The target is a small heat shock protein (SHSP) domain-containing protein from Acidobacteriota.

Target sequence: MLSFPEAAELADEVRRLFDDLQQAHDAAPGGLHAPPIDVVEREEFVEVVLDLAGVSPEDVRVLFKNNTLVIAGCKWPAAGAVVGATAFHLVERSFGRFARAVRITATLDLSRARATMTEGELRVRLPRLNSGQEFVIPIEKVV

Starting binder, 69 residues: PLIIEISVDGMTPDDLEEVYNRQAKIAEEYDDVLVYLHPAENMTPEQQLIYDTLRILLFFIFGPNVVDN

Modelled complex:
């Protein structure tokens, strides 16, 4: 579990990301929800998967800070004026802002991290650093 | 499930740490929790910031089990 200072810092980052999205669309998004997330650790990488159907890749941001992966974005409703009377019988799809944070304590090579969005599925692959690598640590004589 | 209801009415920024730490402890003890976060009527900009910040913090703790009214 993140400490409060760490969590507050990440929450500030998420709010800034939402501000950027608002400016890019010249619109104030509603909502705020937390989509379901899968985290899978394998020998060579950690992979994180979210179902973001209907979300444009330019409306998603992925960042890593304090051993925490943060995914934030916005699902914009389809543009268009409603002409005539409209009756809403059932509305269960989530629109608006979303965010998730997942702590990942594995040692990662972030220079090789990749995120792809295909058919409404966001996949973030975080390669692990090689374990078992040997380093000789020199002893310093302090005078 | 354990039902938690939180209102931002009367809350200040200084309250956020106590609320976060309390909810994080509950999440360690209980597996099946639903959290309802209630906005205040006619929120000031400060209250709106508190509400948005707390909702994100609760998402970090409870994920999709945070419900808005």
């Amino acid at each position: 579990m993140l400490s409060f200072p760490e969590a507050a810092e990440l929450a500030d980052e998420v709010r800034r990301l939402f501000d950027d999205l608002q400016q890019a669309h010249d619109a104030a998004p509603g909502g705020l929800h937390a989509p379901p997330i899968d985290v899978v650790e394998r020998e060579e990488f950690v992979e994180v998967v979210l179902d973001l159907a209907g979300v444009s890749p330019e409306d998603v941001r992925v960042l890593f800070k304090n051993n925490t992966l943060v995914i934030a974005g916005c699902k914009w409703p389809a543009a268009g004026a409603v002409v005539g009377a409209t009756a809403f019988h059932l509305v269960e799809r989530s629109f608006g802002r979303f965010a998730r944070a997942v702590r990942i304590t594995a040692t990662l090579d972030l220079s090789r991290a990749r995120a792809t969005m295909t058919e409404g599925e966001l996949r973030v692959r975080l390669p692990r650093l090689n374990s078992g690598q040997e380093f000789v640590i020199p002893i310093e004589k302090v005078v | 499930p354990l039902i938690i209801e939180i209102s931002v009415d009367g809350m200040t920024p200084d309250d956020l740490e106590e609320v976060y730490n309390r909810q994080a402890k509950i999440a360690e003890e209980y597996d099946d929790v639903l959290v309802y976060l209630h906005p205040a009527e006619n929120m000031t900009p400060e209250q709106q910031l508190i509400y948005d910040t707390l909702r994100i913090l609760l998402f970090f703790i409870f994920g999709p089990n945070v419900v808005d009214n």

The site spans the target's N-terminal residues Met1 to Ser3, a helical stretch from Phe4 to Phe18, a loop from Gly31 to Ala34, and a strand from Arg97 to Ala101. The binder faces it mainly with two helices. Every structure and every shift in binding described here is computed, not measured. Each variant changes binder residues in the template, the best design so far, which at first is the starting binder.

## Variant 1

Problem: Glu17, in the first helix, lies against target Phe4. In the second, Asp52 has no steady contact, Arg55 meets target Leu32, and Ile56 rests on target Ala11, Val14 and Arg15. How do p.Glu17Leu, p.Asp52Glu, p.Arg55Lys and p.Ile56Leu affect predicted binding strength?

Solution: It falls sharply, and the model cannot place the binder reliably. Three changes look conservative, but even isomers such as isoleucine and leucine fill space differently. No single culprit can be named.

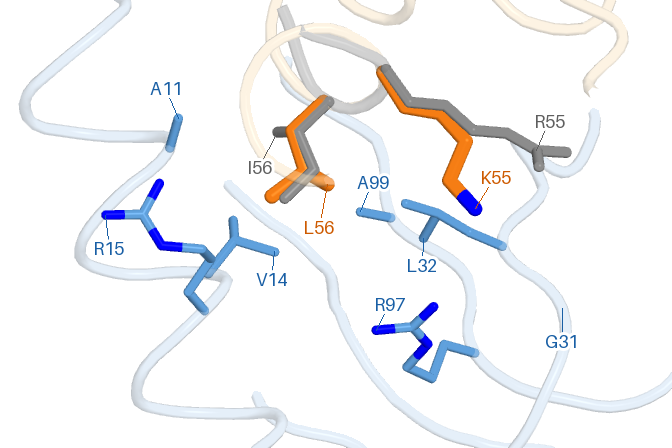
The changes p.Ile56Leu and p.Arg55Lys, laid onto the template's pose near target Ala11, Val14, Arg15 and Leu32, with old side chains gray, new ones orange and target residues blue. The close-ups each come from a single predicted structure, whose polar contacts are dashed; a bond that most other predictions lack is treated as absent in the text.

## Variant 2

Problem: In the second helix, Phe60 packs against target Leu10, Ala11 and Ala101, and Ile61 against target Met1. Are p.Phe60Leu and p.Ile61Gln bad news for binding?

Solution: Yes, predicted binding weakens. Leu60 trades Ala11 for Val14, and Gln61 has no steady partner. Reduced nonpolar packing may be the cost, at either position.

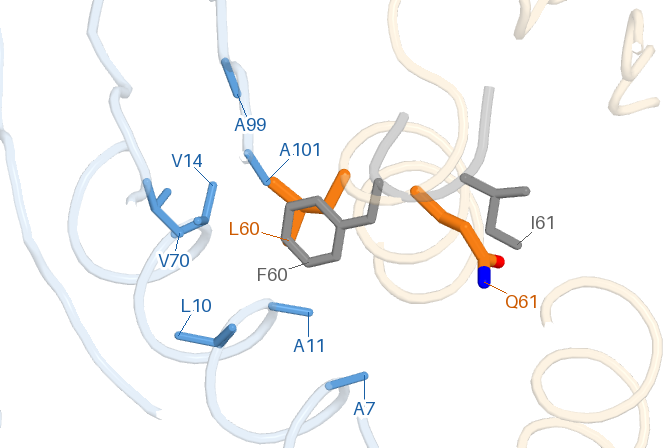
The changes p.Phe60Leu and p.Ile61Gln, with target Leu10, Ala11, Val14 and Ala101.

## Variant 3

Problem: Ile56 and Phe60, a turn apart, both touch the target's helix at Ala11. Are p.Ile56Pro and p.Phe60Met positive, negative or null for affinity?

Solution: Strongly negative, by prediction, and no dependable pose emerges. Proline cannot donate a backbone hydrogen bond and may distort the helix, while methionine replaces a rigid ring with a flexible chain.

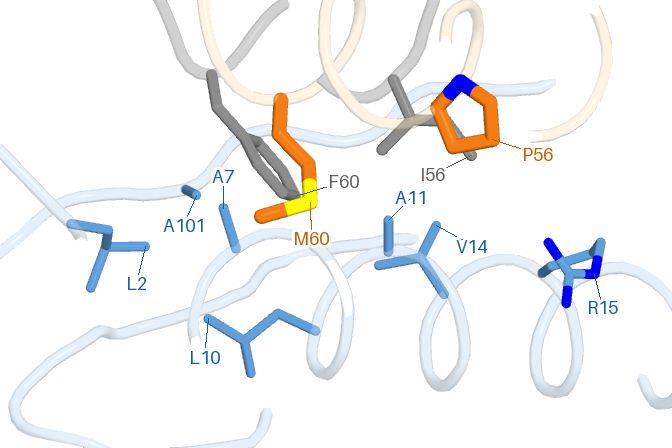
The changes p.Phe60Met and p.Ile56Pro, with target Leu10, Ala11, Val14 and Arg15.

## Variant 4

Problem: Asn21, in the first helix, grazes target Phe4. In the second, Thr53 grazes target Ala11 and Arg15, Phe59 covers target Leu32, His33 and Ala34, and Ile61 meets target Met1. How would you rate p.Asn21Ser, p.Thr53Trp, p.Phe59Met and p.Ile61Leu?

Solution: Very harmful to predicted binding, with the binder's placement uncertain. Tryptophan may be too bulky beside the target's helix, though the other changes could contribute.

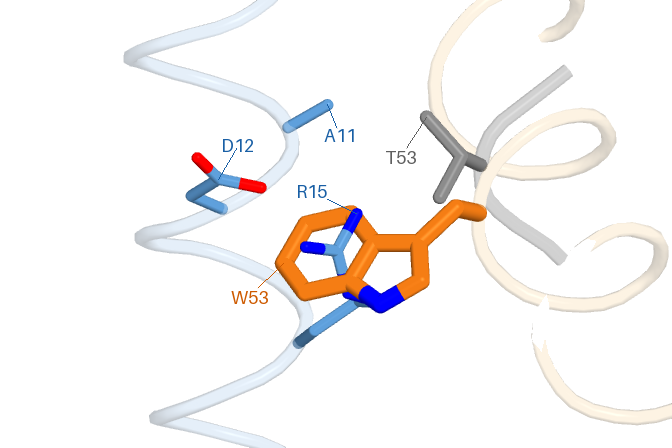
The change p.Thr53Trp, laid onto the template's pose beside target Ala11, Asp12 and Arg15.

## Variant 5

Problem: Ile61 contacts target Met1, and Pro64, in the following loop, brushes target Ala34 and Arg100. What do p.Ile61Tyr and p.Pro64Tyr do to the interaction?

Solution: They are predicted to loosen it. Tyr61 still meets Met1, and Tyr64 only skims Ala34. The rings find no new partners, and losing proline may make the loop floppier.

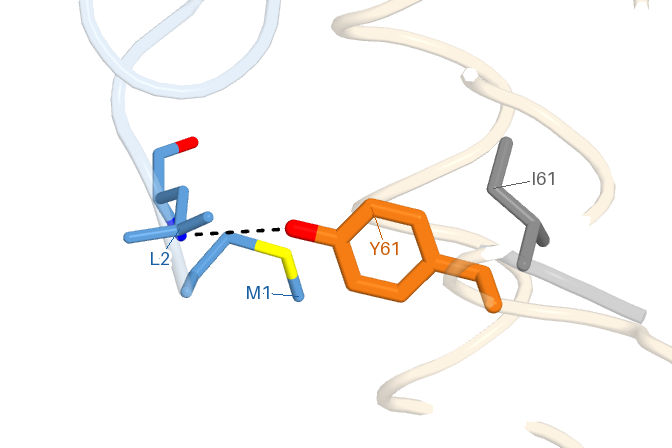
The change p.Ile61Tyr, with target Met1 and Leu2.

## Variant 6

Problem: Glu17 leans on target Phe4, and Phe60 on target Leu10, Ala11 and Ala101. Do p.Glu17Ala and p.Phe60Ala reduce binding?

Solution: Yes, greatly, in the prediction, which offers no trustworthy pose. Alanine probably cannot fill the space either side chain occupied, and losing the ring would leave a sizeable nonpolar gap.

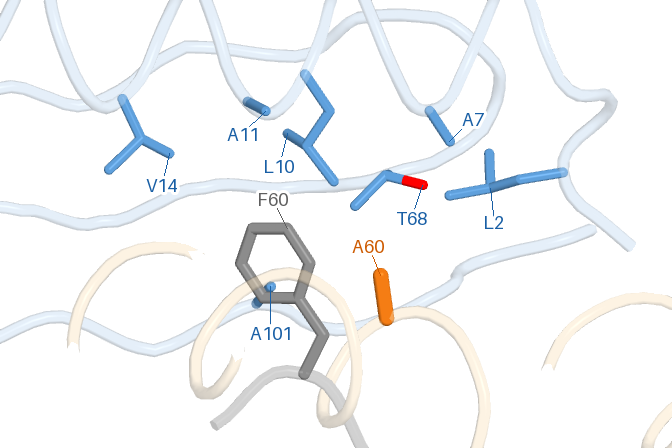
The change p.Phe60Ala, with target Leu10, Ala11, Val14 and Ala101.

## Variant 7

Problem: Asn21 lightly touches target Phe4, and Leu49, in the second helix, lies along target Arg15. What is the impact of p.Asn21Glu and p.Leu49Val?

Solution: Predicted binding is essentially unaffected, and the template stays. Glu21 has no steady contact and Val49 only brushes Arg15, suggesting that neither original contact contributes much.

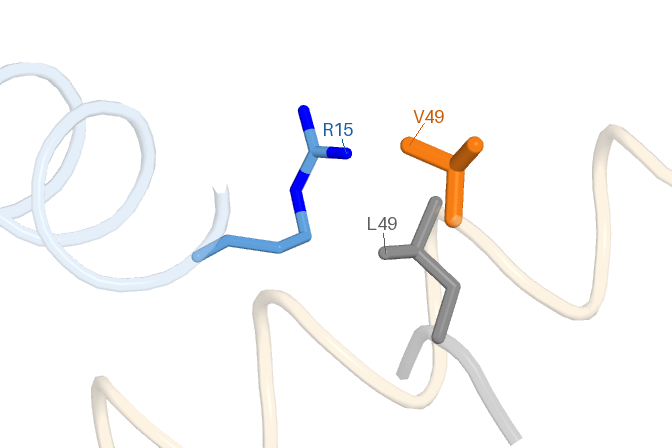
The change p.Leu49Val, beside target Arg15.

## Variant 8

Problem: Ala24, in the first helix, touches target Met1, and Phe60 sits against target Leu10, Ala11 and Ala101. Are p.Ala24Val and p.Phe60Leu bad news?

Solution: Neither good nor bad, as modelled, so the template stays. Val24 keeps Met1, and Leu60 settles on target Ala7 and Leu10. Either leucine is tolerable here or valine offsets its cost.

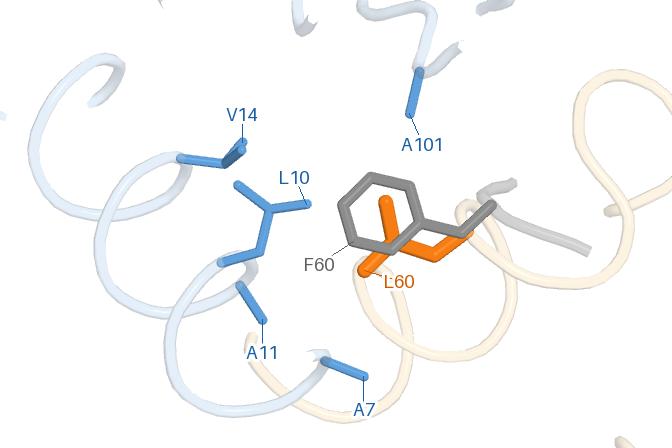
The change p.Phe60Leu, with target Ala7, Leu10, Ala11 and Ala101.

## Variant 9

Problem: Ala24 meets target Met1, and Ile56 covers target Ala11, Val14 and Arg15. Are p.Ala24Leu and p.Ile56Gly positive, negative or null?

Solution: Strongly negative for predicted affinity. Leu24 keeps Met1, but Gly56 scarcely reaches Ala11, and binder Leu57 loses that residue. Glycine is the likelier cause, since it removes a central side chain and tends to destabilize helices.

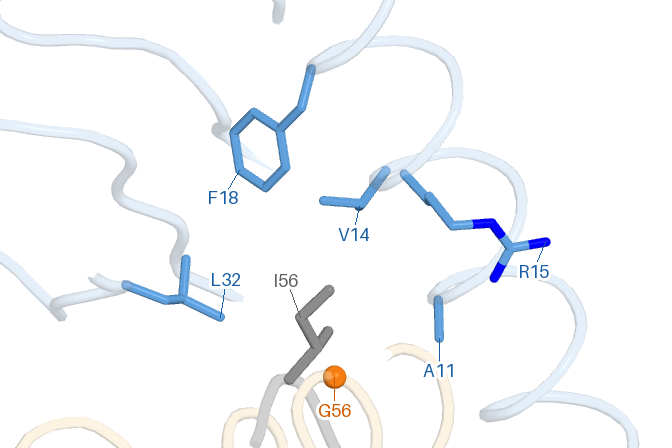
The change p.Ile56Gly, with target Ala11, Val14, Arg15 and Phe18.

## Variant 10

Problem: Neither Gln23, in the first helix, nor Asp68, in the C-terminal strand, touches the target steadily. How would you rate p.Gln23Val and p.Asp68Glu?

Solution: Beneficial to predicted binding, and this becomes the template. Val23 still has no steady contact, Glu68 just reaches target Leu32, and binder Glu28 now meets target Met1. Glutamate's extra length may help, but these small differences do not fully explain the gain.

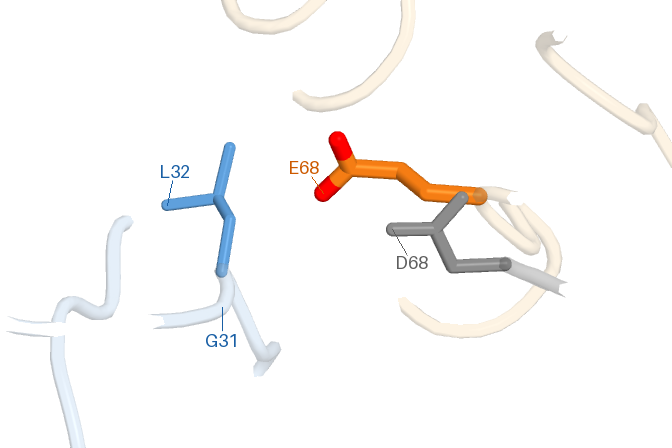
The change p.Asp68Glu, with target Gly31 and Leu32.

## Variant 11

Problem: Leu49 packs against target Arg15, which Asp52 now grazes. What do p.Leu49Asp and p.Asp52Glu do to the interaction?

Solution: They are predicted to tighten it, and both are carried forward. Asp49 forms a salt bridge and a backbone hydrogen bond with Arg15. Glu52 lies against Arg15 and pairs with target Arg97. Acidic side chains probably suit this positively charged edge of the site.

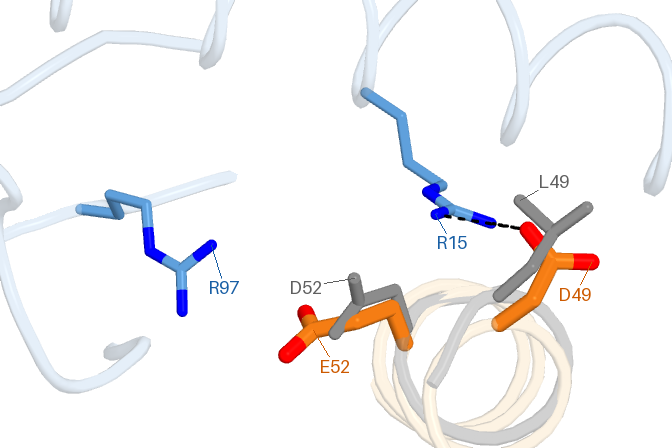
The changes p.Leu49Asp and p.Asp52Glu, with target Arg15 and Arg97.

## Variant 12

Problem: Ala27, in the first helix, brushes target Met1, which Ile61 also contacts. Arg55 touches target Leu32 near the like charge of target Arg97, and Phe59 covers target Leu32 to Ala34. Do p.Ala27Arg, p.Arg55Ala, p.Phe59Ile and p.Ile61Gln reduce binding?

Solution: No, predicted binding increases, and all four enter the template. Arg27 and Gln61 pack against Met1, Ala55 skims Leu32, and Ile59 contacts Leu32, Ala34 and Ala99. Binder Glu52 switches its salt bridge from Arg97 to Arg15, and Ile56 gains target Phe18. Relieved repulsion and a closer nonpolar fit are plausible reasons, though no change is tested alone.

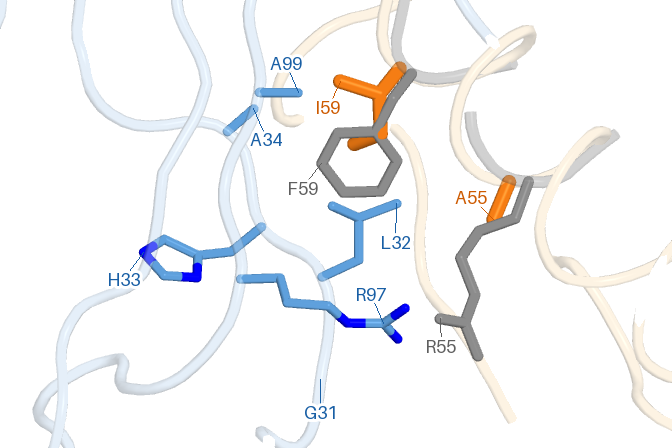
The changes p.Phe59Ile and p.Arg55Ala, with target Leu32, Ala34, Arg97 and Ala99.

## Variant 13

Problem: In the second helix, Thr53 now hydrogen-bonds to target Arg15, and Leu57 covers target Ala7 and Ala11. What is the impact of p.Thr53Ser and p.Leu57Ser?

Solution: Predicted binding drops steeply. Ser53 keeps the hydrogen bond, but Ser57 only grazes target Ala7, Ala8 and Ala11, and binder Asp49 loses its backbone bond to Arg15. A small polar residue probably covers this alanine patch poorly, despite new contacts from binder Glu52 and Phe60.

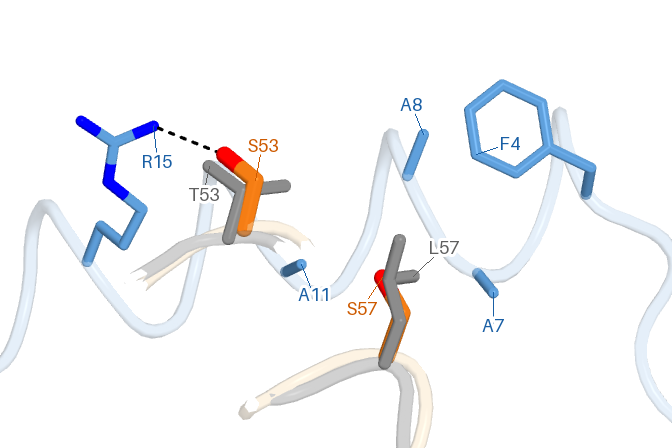
The changes p.Leu57Ser and p.Thr53Ser, with target Ala7, Ala8, Ala11 and Arg15.

## Variant 14

Problem: Thr53 bonds to target Arg15, and Phe60 now contacts target Leu10, Ala11, Val14 and Ala101. Are p.Thr53Ser and p.Phe60Leu bad news?

Solution: Yes, predicted binding declines. Both new residues keep the old partners, while binder Glu52 swaps Arg15 for Arg97 and Leu57 gains target Phe4. Smaller side chains may fit less snugly. The drop is milder than in variant 13, which points to Ser57 as a major cost there.

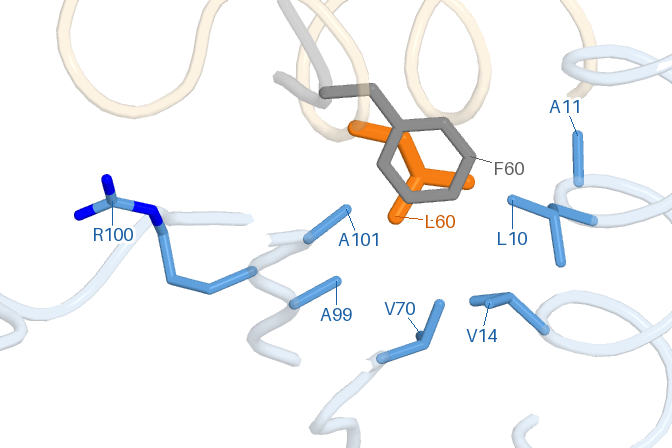
The change p.Phe60Leu, with target Leu10, Ala11, Val14 and Ala101.

## Variant 15

Problem: Leu16, in the first helix, rests on target Phe4, while Phe60 sits among target Leu10, Ala11, Val14 and Ala101. Are p.Leu16Met and p.Phe60Leu positive, negative or null?

Solution: Negative for predicted affinity. Met16 keeps Phe4, but Leu60 loses Ala11. Binder Leu57 slides from Ala11 toward Phe4 and Ala8, Arg27 leaves Met1, and Glu52 again swaps arginines. With variant 14, this suggests that the present template prefers phenylalanine at 60.

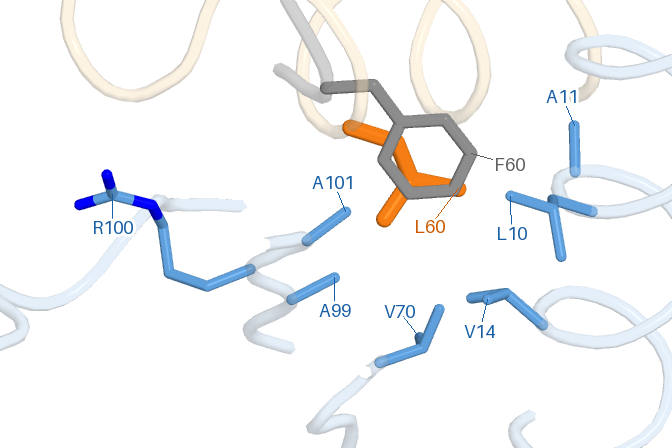
The change p.Phe60Leu, near target Leu10, Val14, Ala99 and Ala101.

## Variant 16

Problem: Ala24 and Glu28, in the first helix, now only brush target Met1. Leu57 covers target Ala7 and Ala11, and Pro64 rests on target Ala34. How would you rate p.Ala24Val, p.Glu28Thr, p.Leu57Tyr and p.Pro64Ala?

Solution: Very harmful to predicted binding. Val24 and Thr28 meet Met1, and Tyr57 spreads over Phe4, Ala7, Ala8 and Ala11. However, Ala64 only skims Ala34 and Arg100, binder Ile56 loses Phe18, and Gln61 loses Met1. Tyrosine may wedge the helices apart, though the contacts do not settle the cause.

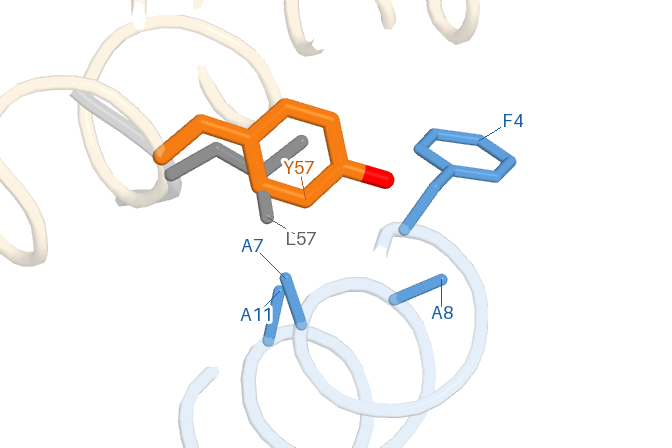
The change p.Leu57Tyr, with target Phe4, Ala7, Ala8 and Ala11.

## Variant 17

Problem: Thr53 hydrogen-bonds to target Arg15, and Gly63, in the loop, grazes target Ala34 and Arg100. What do p.Thr53Glu and p.Gly63Trp do to the interaction?

Solution: They are predicted to loosen it, and the pose shifts. Glu53 forms a salt bridge with Arg15 but sits near the like charge of target Asp12. Binder Asp49 and Glu52 lose their bridges to Arg15, with Glu52 turning to Arg97, and Trp63 finds no steady partner. The added acid may compete with its neighbours, and tryptophan may strain the loop.

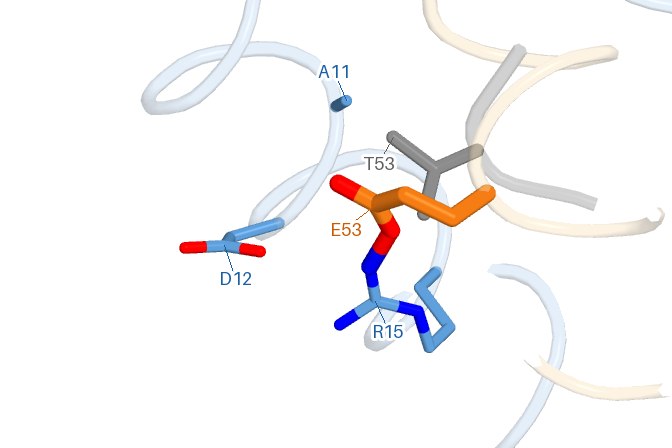
The change p.Thr53Glu, with target Ala11, Asp12 and Arg15.

## What the target wants

The best design is variant 12, which also carries the changes from variants 10 and 11. It is predicted to bind far better than the starting binder, with a confidently modelled interface.

Its sequence: PLIIEISVDGMTPDDLEEVYNRVAKIREEYDDVLVYLHPAENMTPEQQDIYETLAILLIFQFGPNVVEN

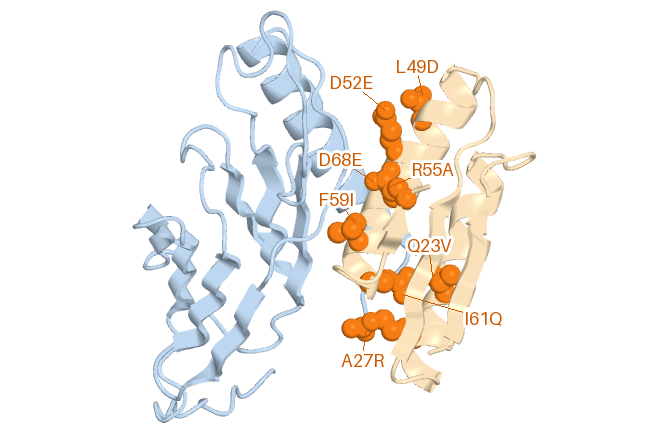
The whole final complex, with the target pale blue, the binder pale orange and side chains that differ from the start as orange spheres.

The predictions favor a nonpolar core on the binder's second helix: Ile56 against target Ala11, Val14, Arg15 and Phe18, Leu57 over target Ala7 and Ala11, and Phe60 against target Leu10, Ala11, Val14 and Ala101. Every variant that replaces Ile56 or Leu57 fares far worse, and none that replaces Phe60 improves, although other changes always come along.

Beside this core, the predictions favor acids at 49 and 52 and a small hydrogen-bonding threonine at 53, all facing target Arg15. They also favor a small neutral residue at 55 together with isoleucine at 59, by the target's loop. At the margins, binder Leu16, Glu17 and Tyr20 hold target Phe4, with Tyr20 also bonding to the backbone of target Leu2. The long side chains of binder Arg27 and Gln61 flank target Met1, Pro64 rests on target Ala34, and Glu68 bonds to the backbone of target Leu32.

The predictions argue against shrinking the core residues, putting proline or glycine in the second helix, placing like charges near target Arg97 or Asp12, and adding bulky aromatics at binder positions 53, 57, 61, 63 or 64.